# Gripping a winged helix-turn-helix domain with a nanobody

## The covered surface and the starting grip

The surface we are covering belongs to a winged helix-turn-helix domain protein from a Poribacteria bacterium. Domains of this family commonly bind DNA. The binder, a nanobody, sits over parts of the target's helices and the loops beside them. Greasy patches, small polar residues and acidic side chains lie close together there.

Target sequence: MEVQMLDSIGSVAGVIWRYLENNNEATLTKLTRELGETERTVLMGVGWLAREGKLDFERRKQGTYITLKTQHSNAEVA

Starting nanobody sequence: QVKLEESGGGLVQAGGSLRLSCAASGRTFSIVVMGWFRQTPGKERELVAAILVYEPGTHYADSVKGRFTISRDNAKSTVYLQMNSLKPEDTAVYYCAARLLGREELYWGPGTQVTVSS

Co-folded model of the target and the binder:
Amino acid sequence: MEVQMLDSIGSVAGVIWRYLENNNEATLTKLTRELGETERTVLMGVGWLAREGKLDFERRKQGTYITLKTQHSNAEVA
Amino acid sequence: QVKLEESGGGLVQAGGSLRLSCAASGRTFSIVVMGWFRQTPGKERELVAAILVYEPGTHYADSVKGRFTISRDNAKSTVYLQMNSLKPEDTAVYYCAARLLGREELYWGPGTQVTVSS
Repeated sequence: MEVQMLDSIGSVAGVIWRYLENNNEATLTKLTRELGETERTVLMGVGWLAREGKLDFERRKQGTYITLKTQHSNAEVA
Repeated sequence: QVKLEESGGGLVQAGGSLRLSCAASGRTFSIVVMGWFRQTPGKERELVAAILVYEPGTHYADSVKGRFTISRDNAKSTVYLQMNSLKPEDTAVYYCAARLLGREELYWGPGTQVTVSS
């Protein structure tokens, strides 16, 4: 149970995805705090979602904000 | 945090079926595993079935394989346990449980009684 209780990258990514769906945006620091995970673990989940094309990143004064891409948003931007 | 609420328990004749439901509320985004345990008086809770929330994957105790099916509805933050071909030895209090990301402890529902008569 101990090793299987440690979360896969897929589950970490899923939690991040669901969090952003409910809360619109977050910095890495906010995700780390809210998920109760290490920054390394959160970054792996963020990387997974980014690789799947699911995230936008926006640089602001307080840091880089992470949001979900909306469905079909790229088509509408054009 | 997370609150779990079971429903669907009751009295049923051997050979019958019941469907349990467990609805999660609160910070449900953190739930990575949900499942069902059962307990008879004087014994420890035993795992019956579990399902991964964000990935494919289910697990069943040997005693229920082929008779019970766990499923989930992520939009409703709800899991189900379909219990077919019930036996008197399935009589127990059934507890919904959730494991949150990065935590080893489980969150528990209050439990629902299932009684299978001969």

Residues are numbered sequentially along each chain, not by an antibody numbering scheme. The complexes here are models, and designs are ranked by predicted interface scores, not by measured affinities; whether any of them binds is unknown.

Three binder loops share the work. In CDR1, the binder's R27 formed a salt bridge with the target's E34, F29 packed against the target's V15, R18 and Y19, and V32 lay on the target's S11. In CDR2, binder Y54 covered the target's G14, V15 and R18, while binder E55 hydrogen-bonded to the target's S8 and S11. In CDR3, binder R99 paired with the target's D7, and binder L101 sat among the target's D7, V12, V15, L35 and E37. The backbone of binder G102 hydrogen-bonded to D7 and E37, and binder E104 rested on the target's M5. From the framework, the backbone of binder N74 hydrogen-bonded to the target's R18.

Each trial changed the running best, which was replaced only when a variant scored above it.

## The aromatic of CDR2 and the tip of CDR3

Trial 1 combined Y54→L + R99→N. The pair scored far below the starting design, which remained the running best. Y54 had covered the target's G14, V15 and R18, and R99 had paired with the target's D7. The model no longer placed the variant reliably, so its new contacts cannot be read. One likely factor is charge: asparagine is neutral and cannot form a salt bridge with D7. The trial does not separate the two substitutions.

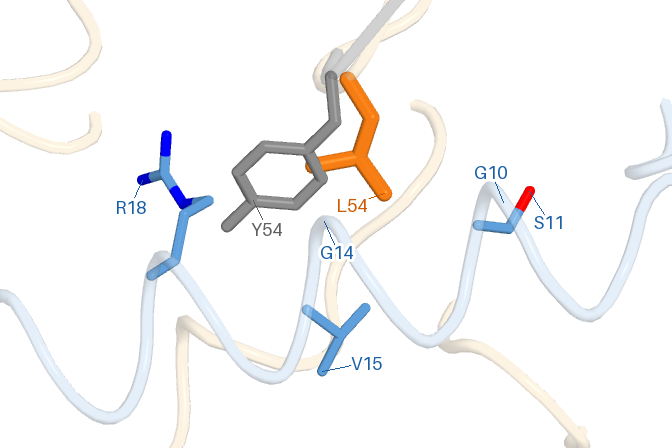
Close-up of Y54→L, with the old side chain gray, the new one orange and the target's G10, S11, G14, V15 and R18 blue. The close-ups each come from a single predicted structure, whose polar contacts are dashed; the discussion ignores those that don't recur across predictions.

Trial 2 made one substitution, L101→F. The calculation disfavored it heavily, and the running best stood. Leucine had nestled among the target's V12, V15 and L35, with D7 and E37 alongside. With phenylalanine, the binding arrangement became uncertain. Both side chains are hydrophobic, so greasiness alone does not account for the loss; the larger ring may simply fit this spot poorly.

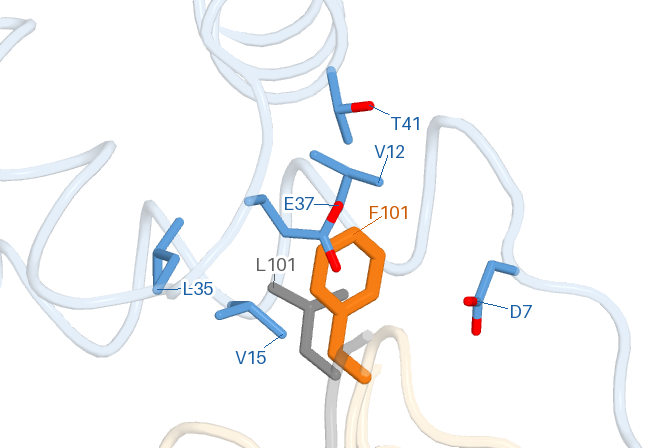
Close-up of L101→F, with the target's D7, V12, V15, L35, E37 and T41.

Trial 3 brought together Y54→W + R99→Y + L101→A. It was a far poorer predicted binder than the running best, so nothing was carried forward. All three positions had touched the target: Y54 on G14, V15 and R18, R99 on D7, and L101 on its mixed greasy and acidic surroundings. No dependable arrangement emerged for the variant. Alanine offers much less hydrophobic surface than leucine, which probably hurt, though the other two changes may have contributed as much.

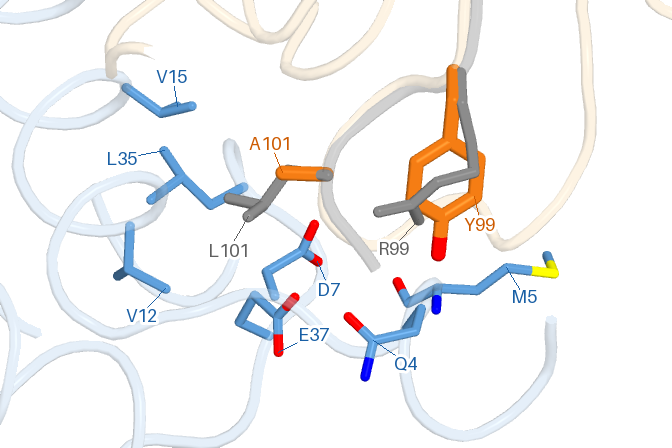
Close-up of L101→A and R99→Y, laid onto the earlier design's pose, with the target's Q4, M5, D7, V12, V15, L35 and E37.

Trial 4 tested F29→V + L101→Y + R103→K. The modelled interface deteriorated severely, and the running best was unchanged. F29 had packed against the target's V15, R18 and Y19, and L101 against the target's V12, V15 and L35, among others. R103 had no lasting contact, and lysine kept its positive charge. The variant's placement was unreliable. Valine is smaller than phenylalanine and has no ring, so weaker cover over V15 and Y19 is a plausible part of the cause, but only a part.

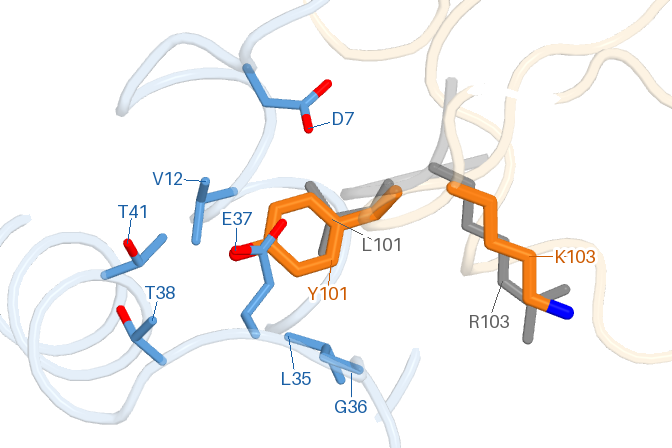
Close-up of L101→Y and R103→K, laid onto the earlier design's pose, with the target's D7, V12, L35, G36, E37, T38 and T41.

## The CDR1 edge, facing E34 and L35

Trial 5 was a single substitution, S30→R. It scored above the starting design and became the running best. Serine had only grazed the target's V15. Arginine lightly met V15, E34 and L35, and the neighboring binder residue F29 now also packed against E34. A positive side chain near the acidic E34 is a sensible match, although the model showed no settled salt bridge between them.

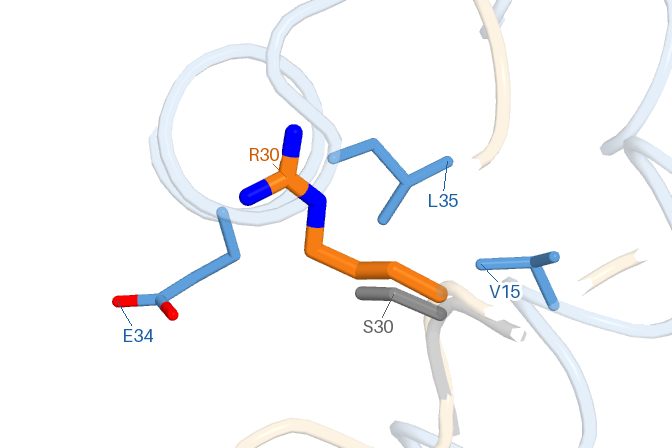
Close-up of S30→R, with the target's V15, E34 and L35.

Trial 6 joined L52→G + E55→F + G102→S. The calculation strongly disfavored the set, and the R30 design stayed in place. L52 had made no steady contact. E55 had hydrogen-bonded to the target's S8 and S11 and lain against G10, while the backbone of G102 had bonded to the target's D7 and E37. The variant could not be placed with confidence. Phenylalanine's side chain cannot hydrogen-bond to those serines as glutamate did, a probable cost that this mixture cannot isolate.

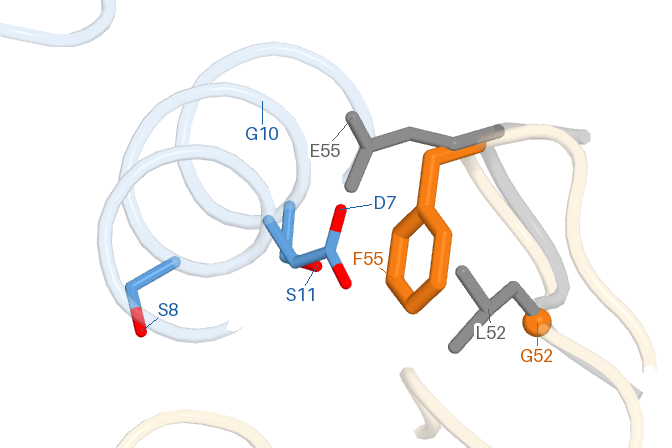
Close-up of E55→F and L52→G, with the target's D7, S8, G10 and S11.

Trial 7 returned to position 30 with R30→V. This lone substitution scored far below the running best and was dropped. Arginine's light touches on the target's V15, E34 and L35 gave way to an arrangement the model could not settle. Valine is shorter and uncharged, so it may reach less of this edge. Yet serine, also short, had given a readable complex, so the contacts do not explain why the drop was so large.

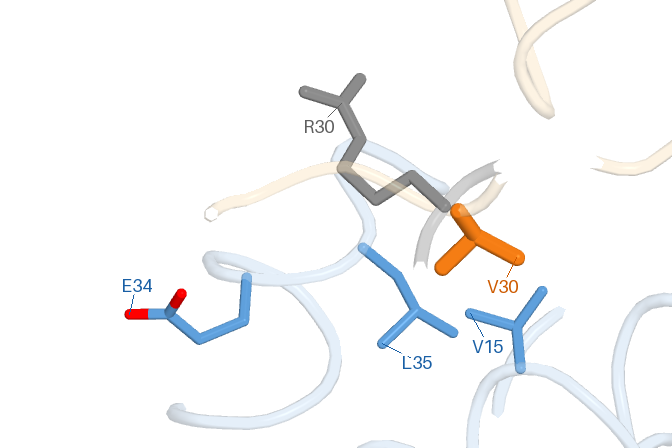
Close-up of R30→V, laid onto the earlier design's pose, with the target's V15, E34 and L35.

## CDR3 beside E37, and the supporting loops

Trial 8 introduced V33→W + L52→N + G102→R. The score was essentially level with the running best, so the substitutions were not adopted. Neither W33 nor N52 made steady contact, as before. R102 kept a backbone hydrogen bond to the target's D7 and formed a salt bridge with the target's E37. Elsewhere, binder F29 lost its packing on E34 and V32 its packing on S11, while E55 exchanged one hydrogen bond to S11 for another to that residue's backbone. Perhaps the new charge pairing was offset by these losses.

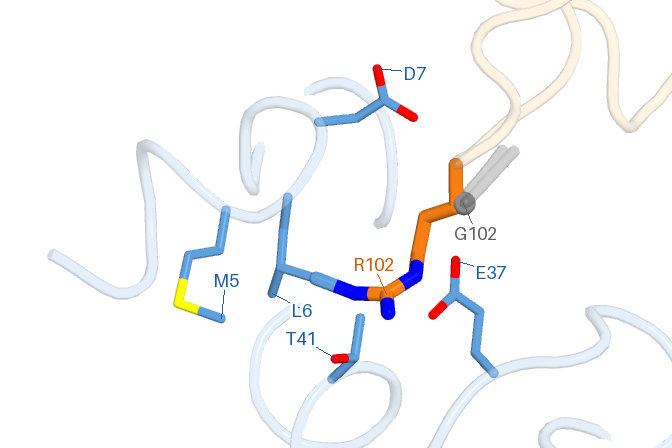
Close-up of G102→R, with the target's M5, L6, D7, E37 and T41.

Trial 9 paired R30→L + E104→K. It was a better predicted binder than the running best and took its place. L30 now packed against the target's L35, a natural match of two hydrophobic side chains. K104 rested on the target's L6, just as E104 had, while F29 lost its contact with E34. The gain belongs to the pair, since neither substitution was tried alone.

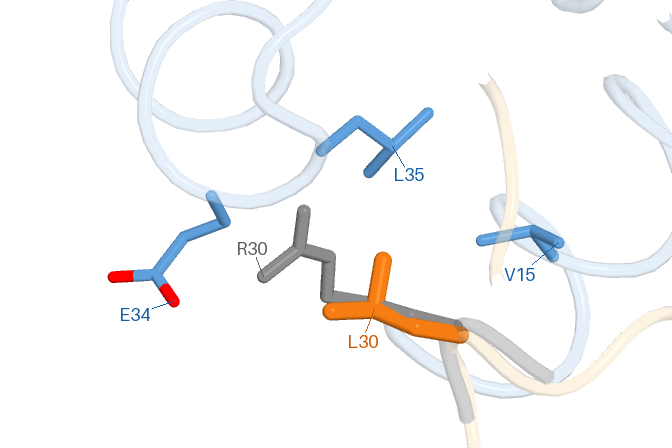
Close-up of R30→L, with the target's V15, E34 and L35.

Trial 10 isolated the CDR2 aromatic with Y54→T. The modelled interface deteriorated greatly, and the running best held. This time the complex remained readable: T54 kept the target's G14 but lost V15 and R18. Binder V32 and E55 also lost contacts with the target's S11, and E55 lost G10. New contacts appeared, including one from binder R99 to the backbone of M5, but they did not compensate. Threonine is small and lacks an aromatic ring, so it probably covers too little here.

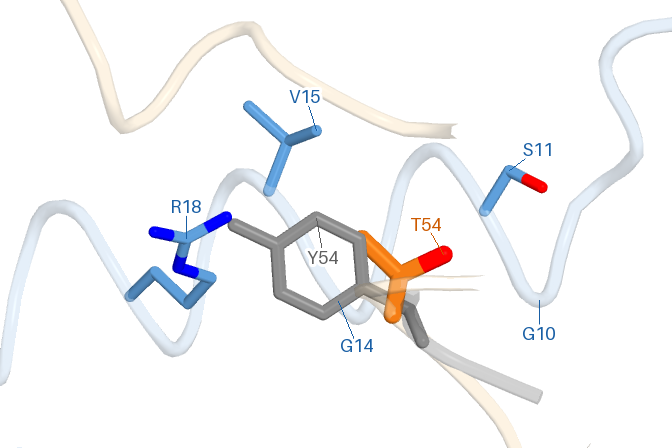
Close-up of Y54→T, with the target's G10, S11, G14, V15 and R18.

Trial 11 combined L30→R + E55→F + R103→S. It ranked far below the running best, which therefore stayed. L30 had packed on the target's L35, E55 had held S8 and S11, and R103 had lightly met L6. The model offered no trustworthy placement for the variant. Loss of E55's hydrogen-bonding side chain is again a reasonable suspect, but blame cannot be assigned within the trio.

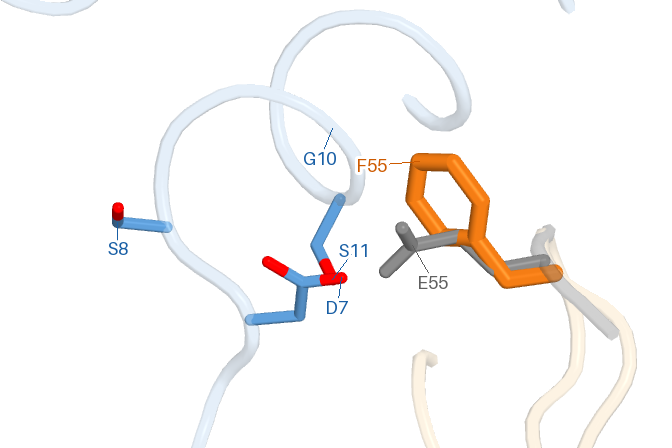
Close-up of E55→F, with the target's D7, S8, G10 and S11.

## The polar center and its neighbors

Trial 12 put V32→T + E55→Y together. The calculation disfavored the pair by a wide margin, leaving the running best intact. V32 had lain on the target's S11, close to where E55 bonded with S8 and S11. The resulting complex was not modelled reliably. Tyrosine can still hydrogen-bond, but it is bulkier than glutamate and lacks its negative charge, which may matter here; the part played by threonine is unresolved.

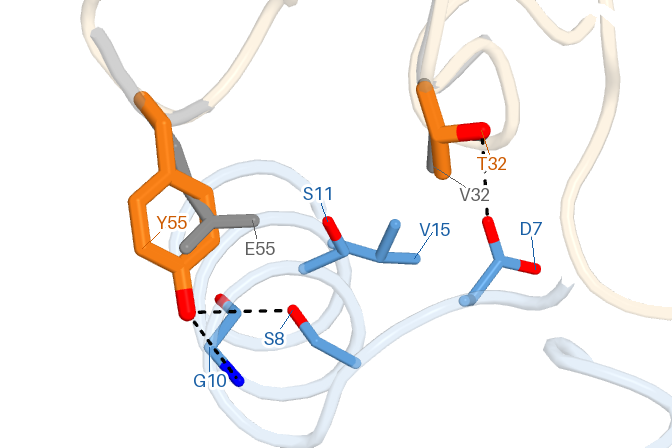
Close-up of E55→Y and V32→T, with the target's D7, S8, G10, S11 and V15.

Trial 13 repeated V33→W + L52→N + G102→R, now with L30 and K104 in the background. The modelled interface improved, and this became the running best. W33 and N52 still made no steady contact. R102 kept its backbone bond to the target's D7, while its side chain formed a salt bridge with E37 and a hydrogen bond to the backbone of G36. A positive side chain beside an acidic one is a good match, although credit remains with all three substitutions. Why the set did more here than in its earlier background is not clear from the contacts.

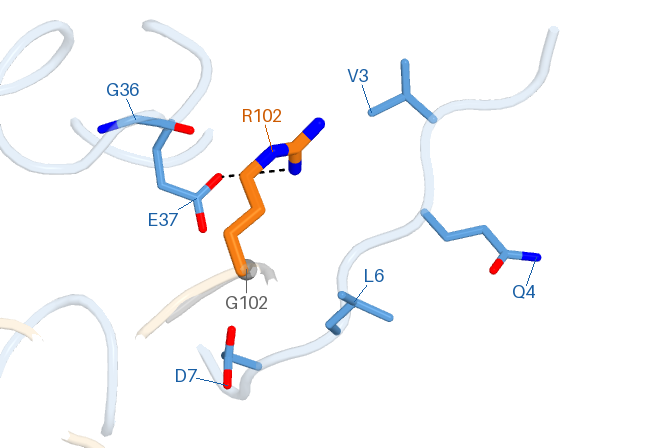
Close-up of G102→R, with the target's V3, Q4, L6, D7, G36 and E37.

Trial 14 changed L30→R + R102→G + R103→S. It scored below the running best, a clear loss but not among the most severe, and was set aside. R30 grazed the same target residues as L30: V15, E34 and L35. G102 kept backbone hydrogen bonds to the target's D7 and E37 but lost the salt bridge to E37, and S103 lost a light touch on L6. The missing charge pair is the most obvious chemical difference, though the trial does not isolate it.

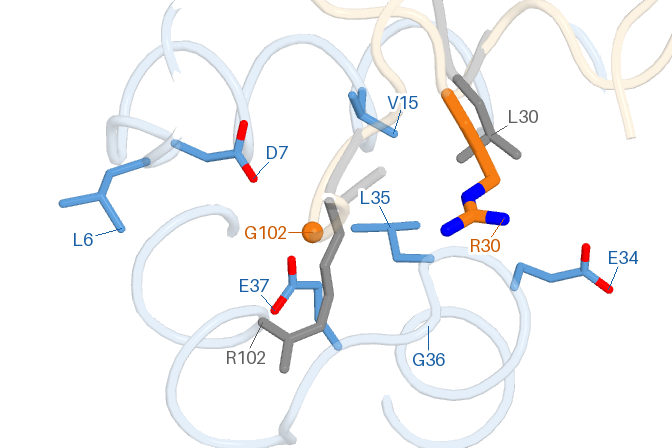
Close-up of R102→G and L30→R, with the target's L6, D7, V15, E34, L35, G36 and E37.

Trial 15 made one substitution, V32→E. It was a far poorer predicted binder, and the running best was kept. Valine had lightly touched the target's D7, S11 and V15. With glutamate, the model lost a dependable arrangement. Placing a negative charge near the acidic D7 probably invites repulsion.

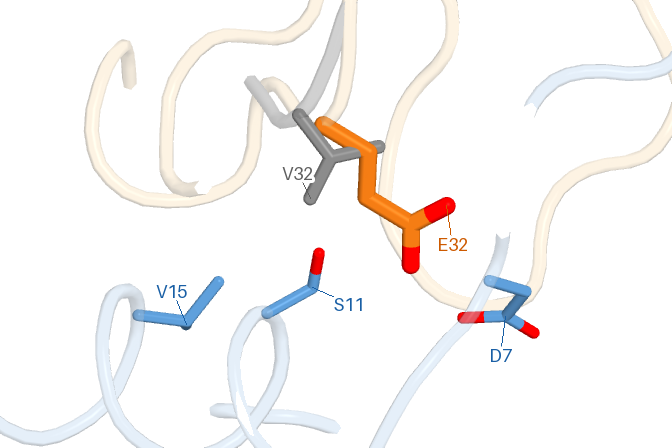
Close-up of V32→E, with the target's D7, S11 and V15.

Trial 16 joined R27→Y + E55→S. The score fell far below the running best, so neither substitution was retained. R27 had formed a salt bridge with the target's E34 and a hydrogen bond to its backbone; Y27 only brushed that residue. S55 made no steady contact, whereas E55 had bonded to S8 and S11. Two charged anchors were removed at once, which plausibly explains the large fall without showing which mattered more.

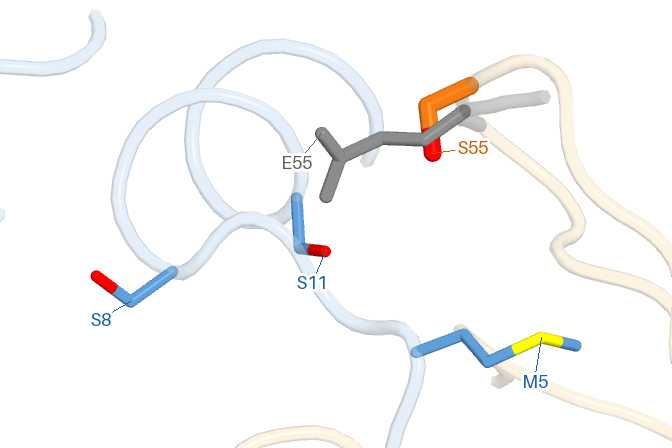
Close-up of E55→S, with the target's M5, S8 and S11.

## What this surface asks of a binder

The best design overall was the one from trial 13. It carries S30→L, V33→W, L52→N, G102→R and E104→K relative to the start, and is a far better predicted binder, with a moderately confident modelled interface.

Final nanobody sequence: QVKLEESGGGLVQAGGSLRLSCAASGRTFLIVWMGWFRQTPGKERELVAAINVYEPGTHYADSVKGRFTISRDNAKSTVYLQMNSLKPEDTAVYYCAARLLRRKELYWGPGTQVTVSS

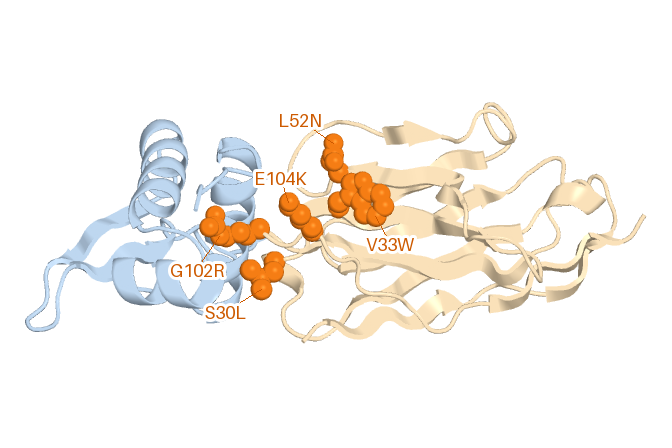
The whole final complex, with the target pale blue, the binder pale orange and the side chains that differ from the start as orange spheres.

The predictions favor a mix of greasy cover and well-placed charge. For the target's V12, V15 and L35, they favor leucine at binder position 101: phenylalanine alone was heavily disfavored, and alanine and tyrosine fared no better in mixed trials. Over the target's G14, V15 and R18, they favor a tyrosine at position 54. Threonine alone failed badly there, and leucine and tryptophan appeared only in losing combinations. Phenylalanine at position 29 looks worth keeping beside V15, R18 and Y19, on thinner evidence.

Charges should answer the target's own. Arginine at 27 faces E34, arginine at 99 faces D7, and arginine at 102 faces E37; all three are supported only by combined substitutions. Glutamate at 55 suits S8 and S11, and phenylalanine, tyrosine and serine all lost there, though always with partners. At position 32, avoid a negative charge near D7.

Position 30 calls for more caution. Arginine improved on serine, and leucine did well alongside lysine at 104, yet valine was strongly disfavored. The lesson there is to test particular side chains rather than trust a general preference for grease or charge. The supporting changes at 33 and 52 touched nothing steadily, so their value remains open.